# Mutating a minibinder against an excisionase family protein

The target was a bacterial excisionase family DNA binding protein.

Target sequence: MRSAPKPASVTIAELAEQWGCSDKTVRRLISSGQLPAYRVGKRLIRILQEDADSFARRIPSAKVVA

Starting binder sequence: SNISKDEFLERFNETVDALAEQVAEDPSKAEFFYNILLLYGDMLENSKKSKKEKKEVKAEIKKKLKKLKDKNAKKVAKKFLKELQ

Folding the sequences together gives this model.
Amino acid sequence: MRSAPKPASVTIAELAEQWGCSDKTVRRLISSGQLPAYRVGKRLIRILQEDADSFARRIPSAKVVA
Amino acid sequence: SNISKDEFLERFNETVDALAEQVAEDPSKAEFFYNILLLYGDMLENSKKSKKEKKEVKAEIKKKLKKLKDKNAKKVAKKFLKELQ
């Protein structure tokens, strides 16, 4: 049996704290289709950490995030 | 993050130059550009910089965005500047 660890995921509030921005900005990025997110059940929205990191690298000066 | 005013502006200016050029080549990228401007605005407001320093950074942001030449990039910048306080 091969199992890979699940990618780490964060809530909207957790990602906003990580980036130093507002929940509103994270929600706008999700609703505009710029930041992938998925639902867990009916109410929970999560963002894979790898998708958040991938988005940040699309910003031209993203090397500052390293 | 707690980067200096000068480093924040350097990253902002590089990002604006690159994304404004992308919008000039492909106007459909305007929404991405706008969302990145909003992200920078939020990072500034949530930073530990003083009120005075935030005002100085906002003044520089305004100067940079007003120098954009492409009509679609200018539209994005004007929309963002209405949100910038």

All structures and binding outcomes here were predicted by computation, not measured.

## Glu31Asp/Met43Gln

With Glu31Asp/Met43Gln in the binder's second helix, computed binding went up. Met43 had only grazed target Trp19 and Gly20, whereas Gln43 hydrogen-bonded to the target backbone at Trp19, Gly20 and Val64. Position 31 traded contact with target Ser32 for a faint touch on Gln34. Glutamine's amide suits exposed backbone and may explain the gain, though neither mutation was isolated. This mutant became the reference, the design to build on and compare against.

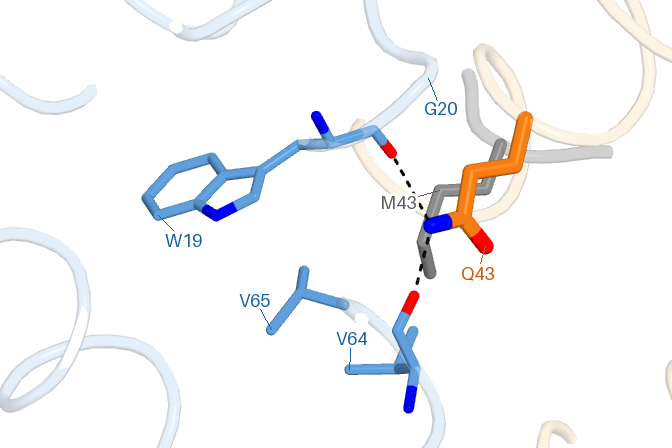
Met43Gln beside target Trp19, Gly20 and Val64, with the old side chain gray, the new one orange and target residues blue. Here and below, any dashes link polar atoms that lie close in one sampled model; the text counts only contacts that most of the models share.

## Arg11Glu/Leu38Ile

Arg11Glu/Leu38Ile brought a large predicted loss and was dropped. On the first helix, Glu11 kept arginine's hydrogen bond to the backbone of target Lys63 and added contact with Ser61 and Ala62. Position 38 shifted from target Arg28 to Thr25. These contacts do not readily explain the loss, although charge reversal or isoleucine's weaker helix preference might.

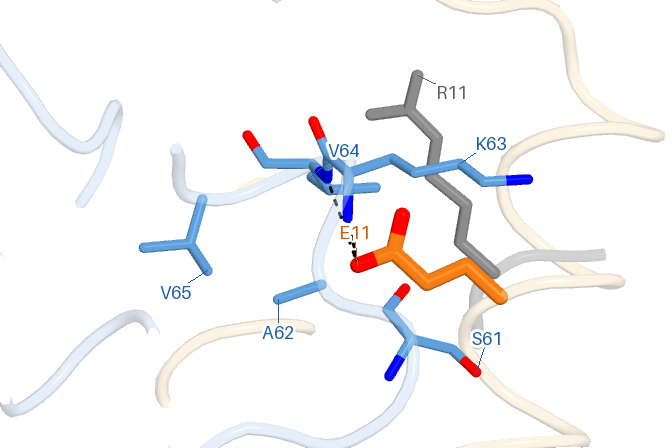
Arg11Glu near target Ser61, Ala62 and Lys63.

## Arg11Lys/Gln43Glu

For Arg11Lys/Gln43Glu, computed binding fell sharply, and the reference stood. The mutant could not be placed reliably on the target. Both original residues had hydrogen-bonded to target backbone, and the replacements may be poor mimics: lysine lacks arginine's broad guanidinium group, and glutamate lacks glutamine's side-chain donor.

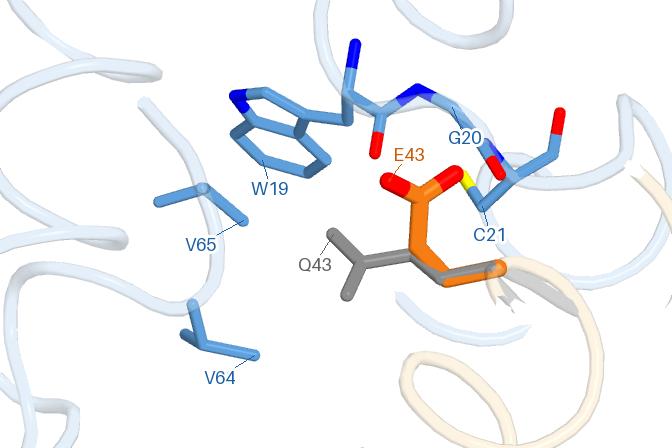
Gln43Glu laid onto the reference pose, near target Trp19, Gly20 and Val64.

## Gln22Met/Phe32Ser

Gln22Met/Phe32Ser was discarded after a large predicted loss, with no dependable binding arrangement. Binder Gln22 had only skimmed target Pro60, but Phe32 had rested against target Gln34, Phe55 and Arg58. Small, polar serine probably could not cover that patch.

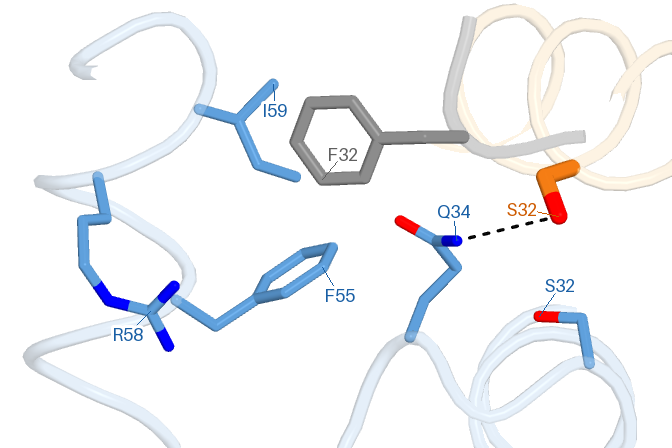
Phe32Ser facing target Gln34, Phe55 and Arg58.

## Phe32Trp/Leu39Trp

Phe32Trp/Leu39Trp sent computed binding far down and was not kept. In the reference, Phe32 lay against target Phe55 and its neighbours, and Leu39 against target Val65. Two tryptophans may have crowded this helix face, but the mutant's placement was too uncertain to tell.

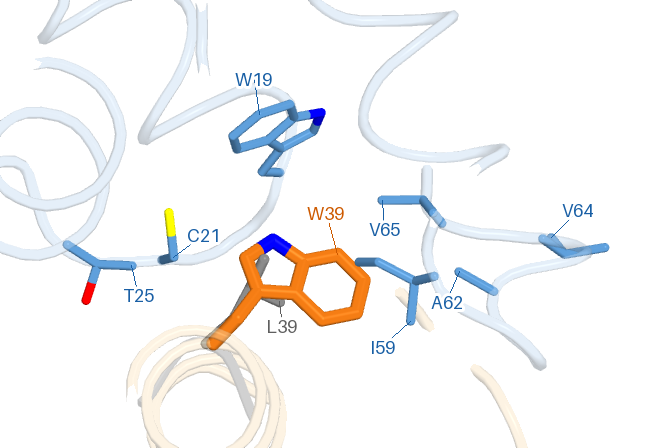
Leu39Trp among target Cys21, Thr25 and Val65.

## Asp31Ser/Asn35Asp/Tyr40Met

Asp31Ser/Asn35Asp/Tyr40Met gave a predicted gain and became the reference. Asp35 retained hydrogen bonds to target Ser32 and Gln34 and contact with Leu29, but no longer leaned on Arg28. Met40 took over tyrosine's contact with target Val64, while Ser31 stayed peripheral. Elsewhere, binder Leu39 settled against target Cys21 and Thr25, and binder Asn46 hydrogen-bonded to that cysteine's backbone. The second helix may have seated better, though no single mutation can take credit.

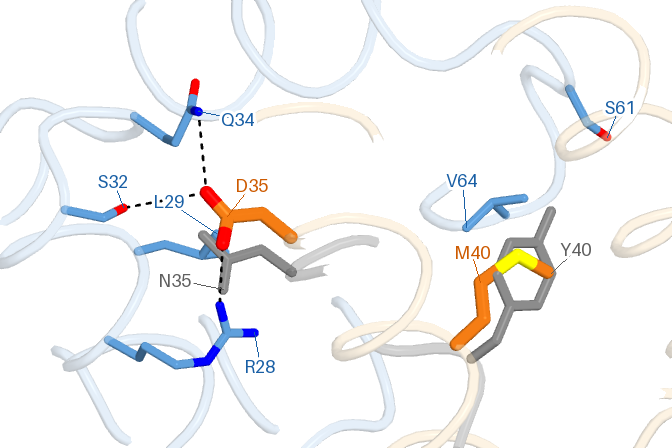
Asn35Asp and Tyr40Met with target Leu29, Ser32, Gln34 and Val64.

## Phe32Trp/Gln43Met

Phe32Trp/Gln43Met left computed binding about level, so the reference stayed. Trp32 kept phenylalanine's partners and also reached target Ile59. Met43 replaced glutamine's hydrogen bonds with nonpolar contact against target Trp19, Val64 and Val65. Extra packing may have offset the lost bonds.

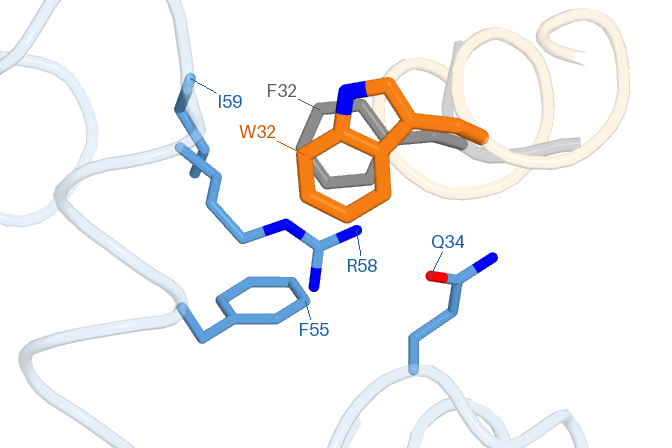
Phe32Trp beside target Gln34, Phe55, Arg58 and Ile59.

## Arg11Trp/Leu39Ile

The Arg11Trp/Leu39Ile mutant showed a steep predicted loss and was set aside without a trustworthy complex. Tryptophan may not reproduce Arg11's bond to the backbone of target Lys63. Isoleucine, branching closer to the main chain than leucine, might also fit less well against target Cys21 and Thr25.

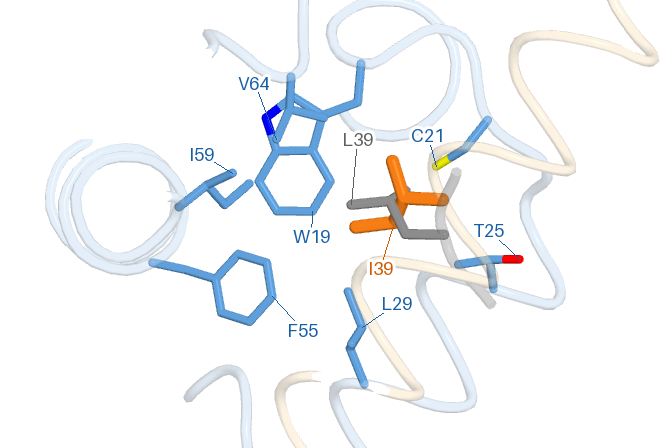
Leu39Ile near target Cys21, Thr25 and Phe55.

## Gln43Tyr/Asn46Tyr

After Gln43Tyr/Asn46Tyr, computed binding dropped a long way, and the reference held. Tyr43 only brushed target Trp19, Gly20 and Val64, while Tyr46 lay against target Cys21 and Ser22. Both positions lost their hydrogen bonds to target backbone, suggesting that bulky rings suited this loop region less than slim amides did.

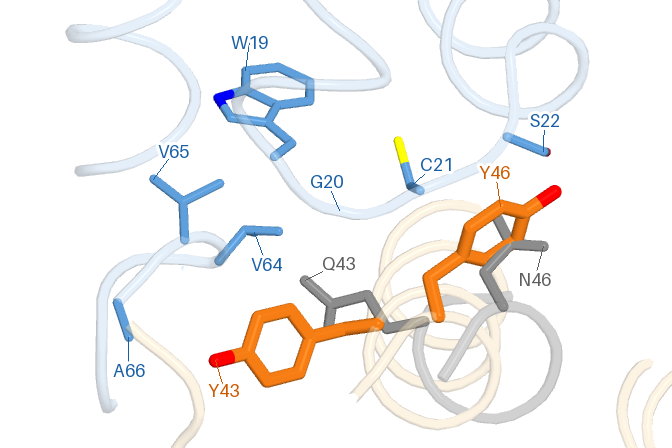
Gln43Tyr and Asn46Tyr with target Trp19, Gly20, Cys21, Ser22 and Val64.

## Ser31Asp/Phe32Glu

Ser31Asp/Phe32Glu produced a large predicted loss and went no further. Position 31 remained at the fringe of target Gln34. Glu32 formed a salt bridge with target Arg58 but gave up phenylalanine's contact with target Phe55. A charge pair was apparently a poor exchange for aromatic packing.

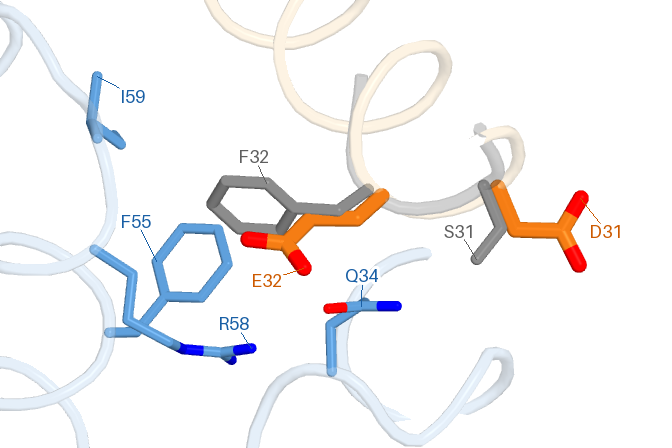
Ser31Asp and Phe32Glu facing target Gln34, Phe55 and Arg58.

## Arg11Met/Glu14Ser/Met40Leu

With Arg11Met/Glu14Ser/Met40Leu, computed binding went down, leaving the reference in place. Met11 touched target Lys63 and Val64 but lacked arginine's hydrogen bond to the backbone. Position 14 still skimmed target Ser61, and position 40 still met target Val64. The missing bond is a plausible cause, though it was not tested alone.

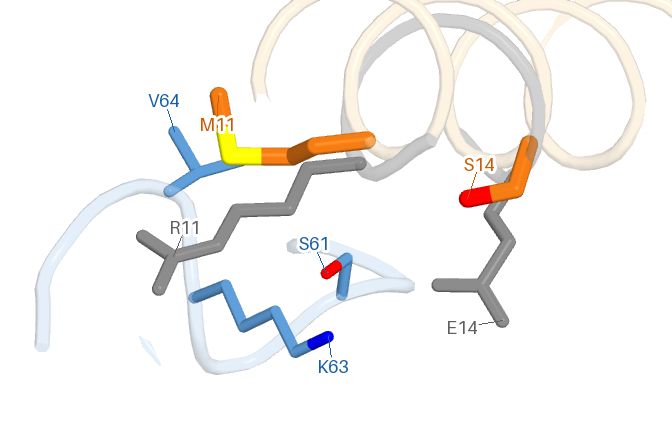
Arg11Met and Glu14Ser near target Ser61, Lys63 and Val64.

## Leu19Phe/Phe32Trp

Leu19Phe/Phe32Trp led to a heavy predicted loss and was dropped. Phe19 contacted target Pro60 as leucine had, and Trp32 again added target Ile59, while binder Asn46 lost its packing against target Cys21. Since Trp32 had been tolerated alongside Met43, suspicion fell on the larger residue at 19, although the contacts offered little explanation.

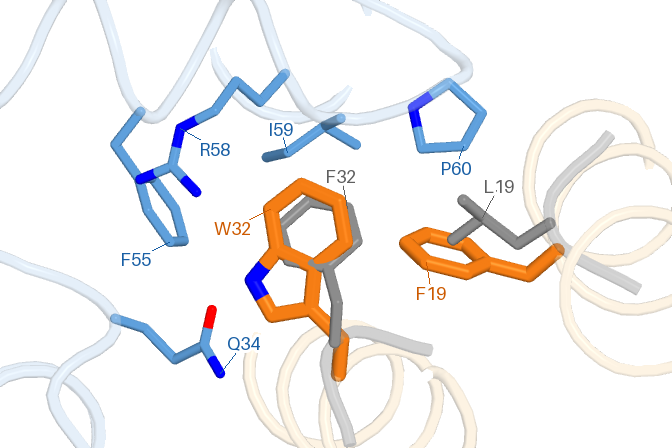
Leu19Phe and Phe32Trp with target Phe55, Ile59 and Pro60.

## Leu19Ala/Phe32Trp

Leu19Ala/Phe32Trp took computed binding far below the reference, which was retained. Ala19 hardly reached target Pro60. Trp32 met that proline instead of target Gln34, Phe55 and Arg58, and binder Ile36 also lost target Phe55. The tryptophan may have shifted toward the space that leucine vacated.

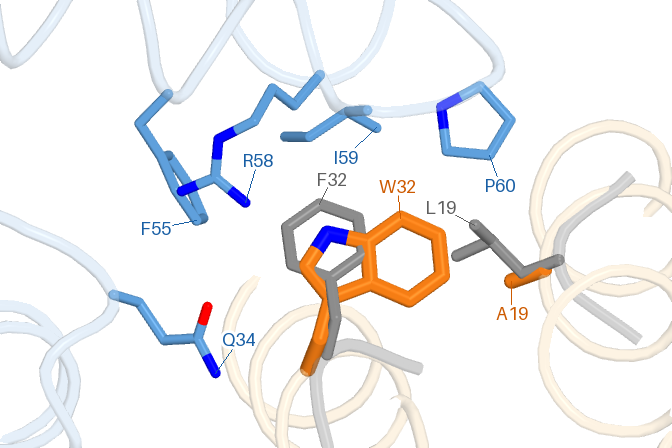
Leu19Ala and Phe32Trp with target Phe55, Arg58 and Pro60.

## Ile36Val/Gln85Asn

Ile36Val/Gln85Asn yielded a predicted gain and was carried forward as the reference. Ile36 had contacted target Phe55 and Ile59, and the smaller valine kept only Ile59. Position 85, at the binder's end, had no stable target contact before or after. Trimming a methyl group may have eased the fit, but the contacts do not explain the gain.

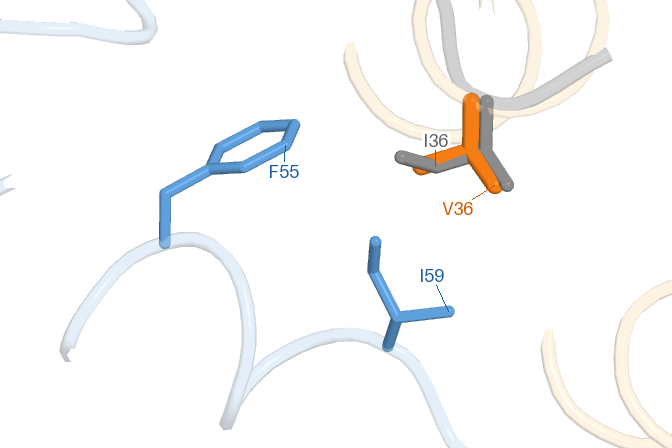
Ile36Val beside target Phe55 and Ile59.

## Arg11Lys/Phe32Leu/Asn46Asp

Arg11Lys/Phe32Leu/Asn46Asp came with a large predicted loss and was not adopted. No reliable complex emerged. Lysine may have weakened the link to target Ser61 and Lys63, leucine removed the ring facing target Phe55, and aspartate introduced a charge where asparagine had met target Cys21. Any of these could have contributed.

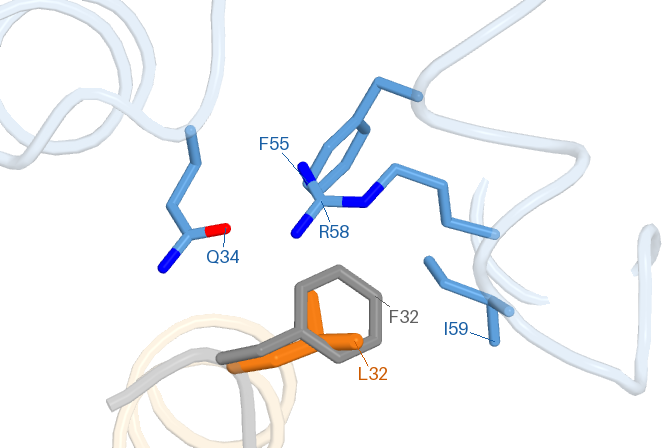
Phe32Leu facing target Gln34, Phe55 and Arg58.

## Leu19Phe/Gln43Phe

In Leu19Phe/Gln43Phe, computed binding plunged and the binder's placement became uncertain, so the reference remained. A phenylalanine side chain cannot make Gln43's hydrogen bonds to target Trp19 and Val64, and a ring at 19 may have been too bulky beside target Pro60.

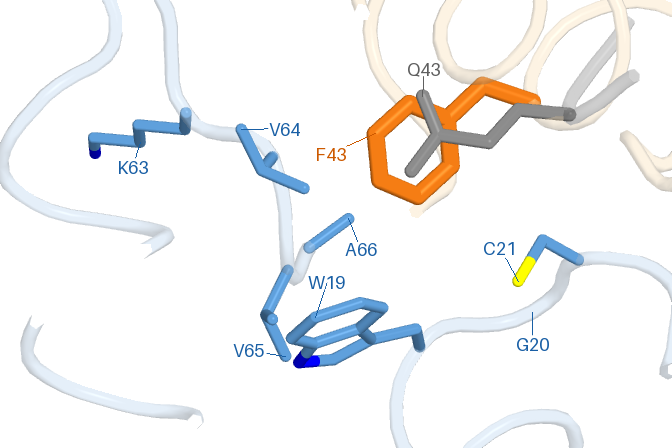
Gln43Phe near target Trp19, Gly20 and Val64.

## Arg11Lys/Gln43Glu on the updated reference

Tried on the updated reference, Arg11Lys/Gln43Glu again gave a large predicted loss with no credible placement, and was discarded. Arg11 had still bonded to target backbone at Lys63, and Gln43 at Trp19 and Val64. The intervening gains apparently had not made this pair replaceable.

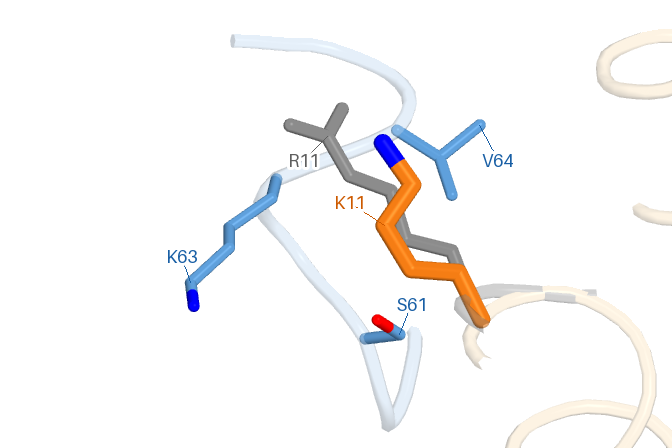
Arg11Lys beside target Ser61, Lys63 and Val64.

## Leu38Ile/Asp42Ala

Leu38Ile/Asp42Ala drove computed binding sharply down and was not kept. Its bound arrangement was unresolved. Leu38 had only grazed target Arg28, but Asp42 had hydrogen-bonded to target Ser22 and Thr25, including the serine's backbone. Alanine's methyl group cannot make those bonds, a likely cause, though Leu38Ile had also appeared in an earlier large loss.

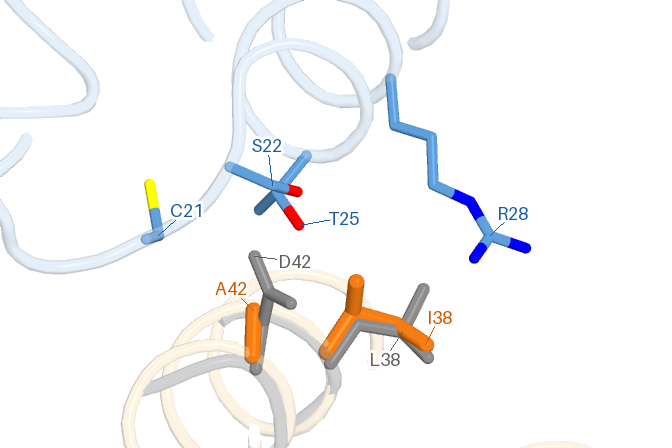
Leu38Ile and Asp42Ala with target Cys21, Ser22, Thr25 and Arg28.

## The resulting design

The best design was the reference established by Ile36Val/Gln85Asn. Relative to the start, it carried Glu31Ser/Asn35Asp/Ile36Val/Tyr40Met/Met43Gln/Gln85Asn and showed a large predicted gain, with a confidently modelled interface.

Final binder sequence: SNISKDEFLERFNETVDALAEQVAEDPSKASFFYDVLLLMGDQLENSKKSKKEKKEVKAEIKKKLKKLKDKNAKKVAKKFLKELN

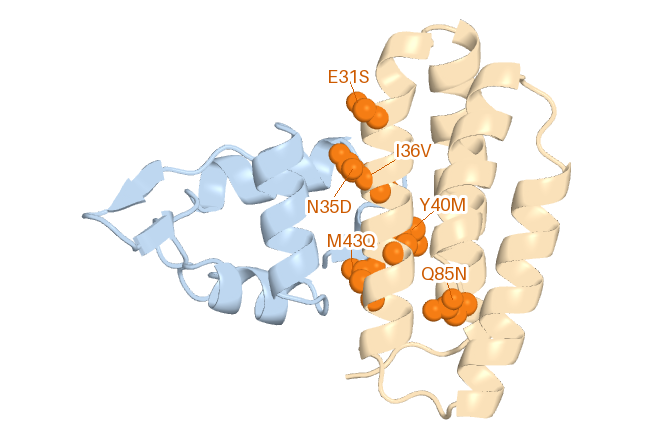
The final complex, with the target pale blue, the binder pale orange and side chains that differ from the start as orange spheres.

## What this target wants from a binder

The predictions favored a closely fitted hydrophobic centre: binder Phe32 against target Gln34, Phe55 and Arg58, Ala18 and Leu19 against target Pro60, and Val36 against target Ile59. Binder Leu39 extended it to target Cys21 and Thr25, and Met40 to target Val64.

Around that centre, they favored hydrogen-bonding side chains. Binder Arg11 reached the target backbone at Lys63, and Gln43 reached it at Trp19 and Val64. Binder Asp35 engaged target Ser32 and Gln34, while Asp42 engaged target Ser22 and Thr25.

The predictions disfavored mutants that replaced binder Arg11, Leu19, Leu38, Leu39, Asp42 or Asn46, removed the aromatic ring at 32, or put glutamate or a ring at 43. Tryptophan at 32 broke even only alongside Met43. Because mutations always came in groups, each single-position preference remains an inference.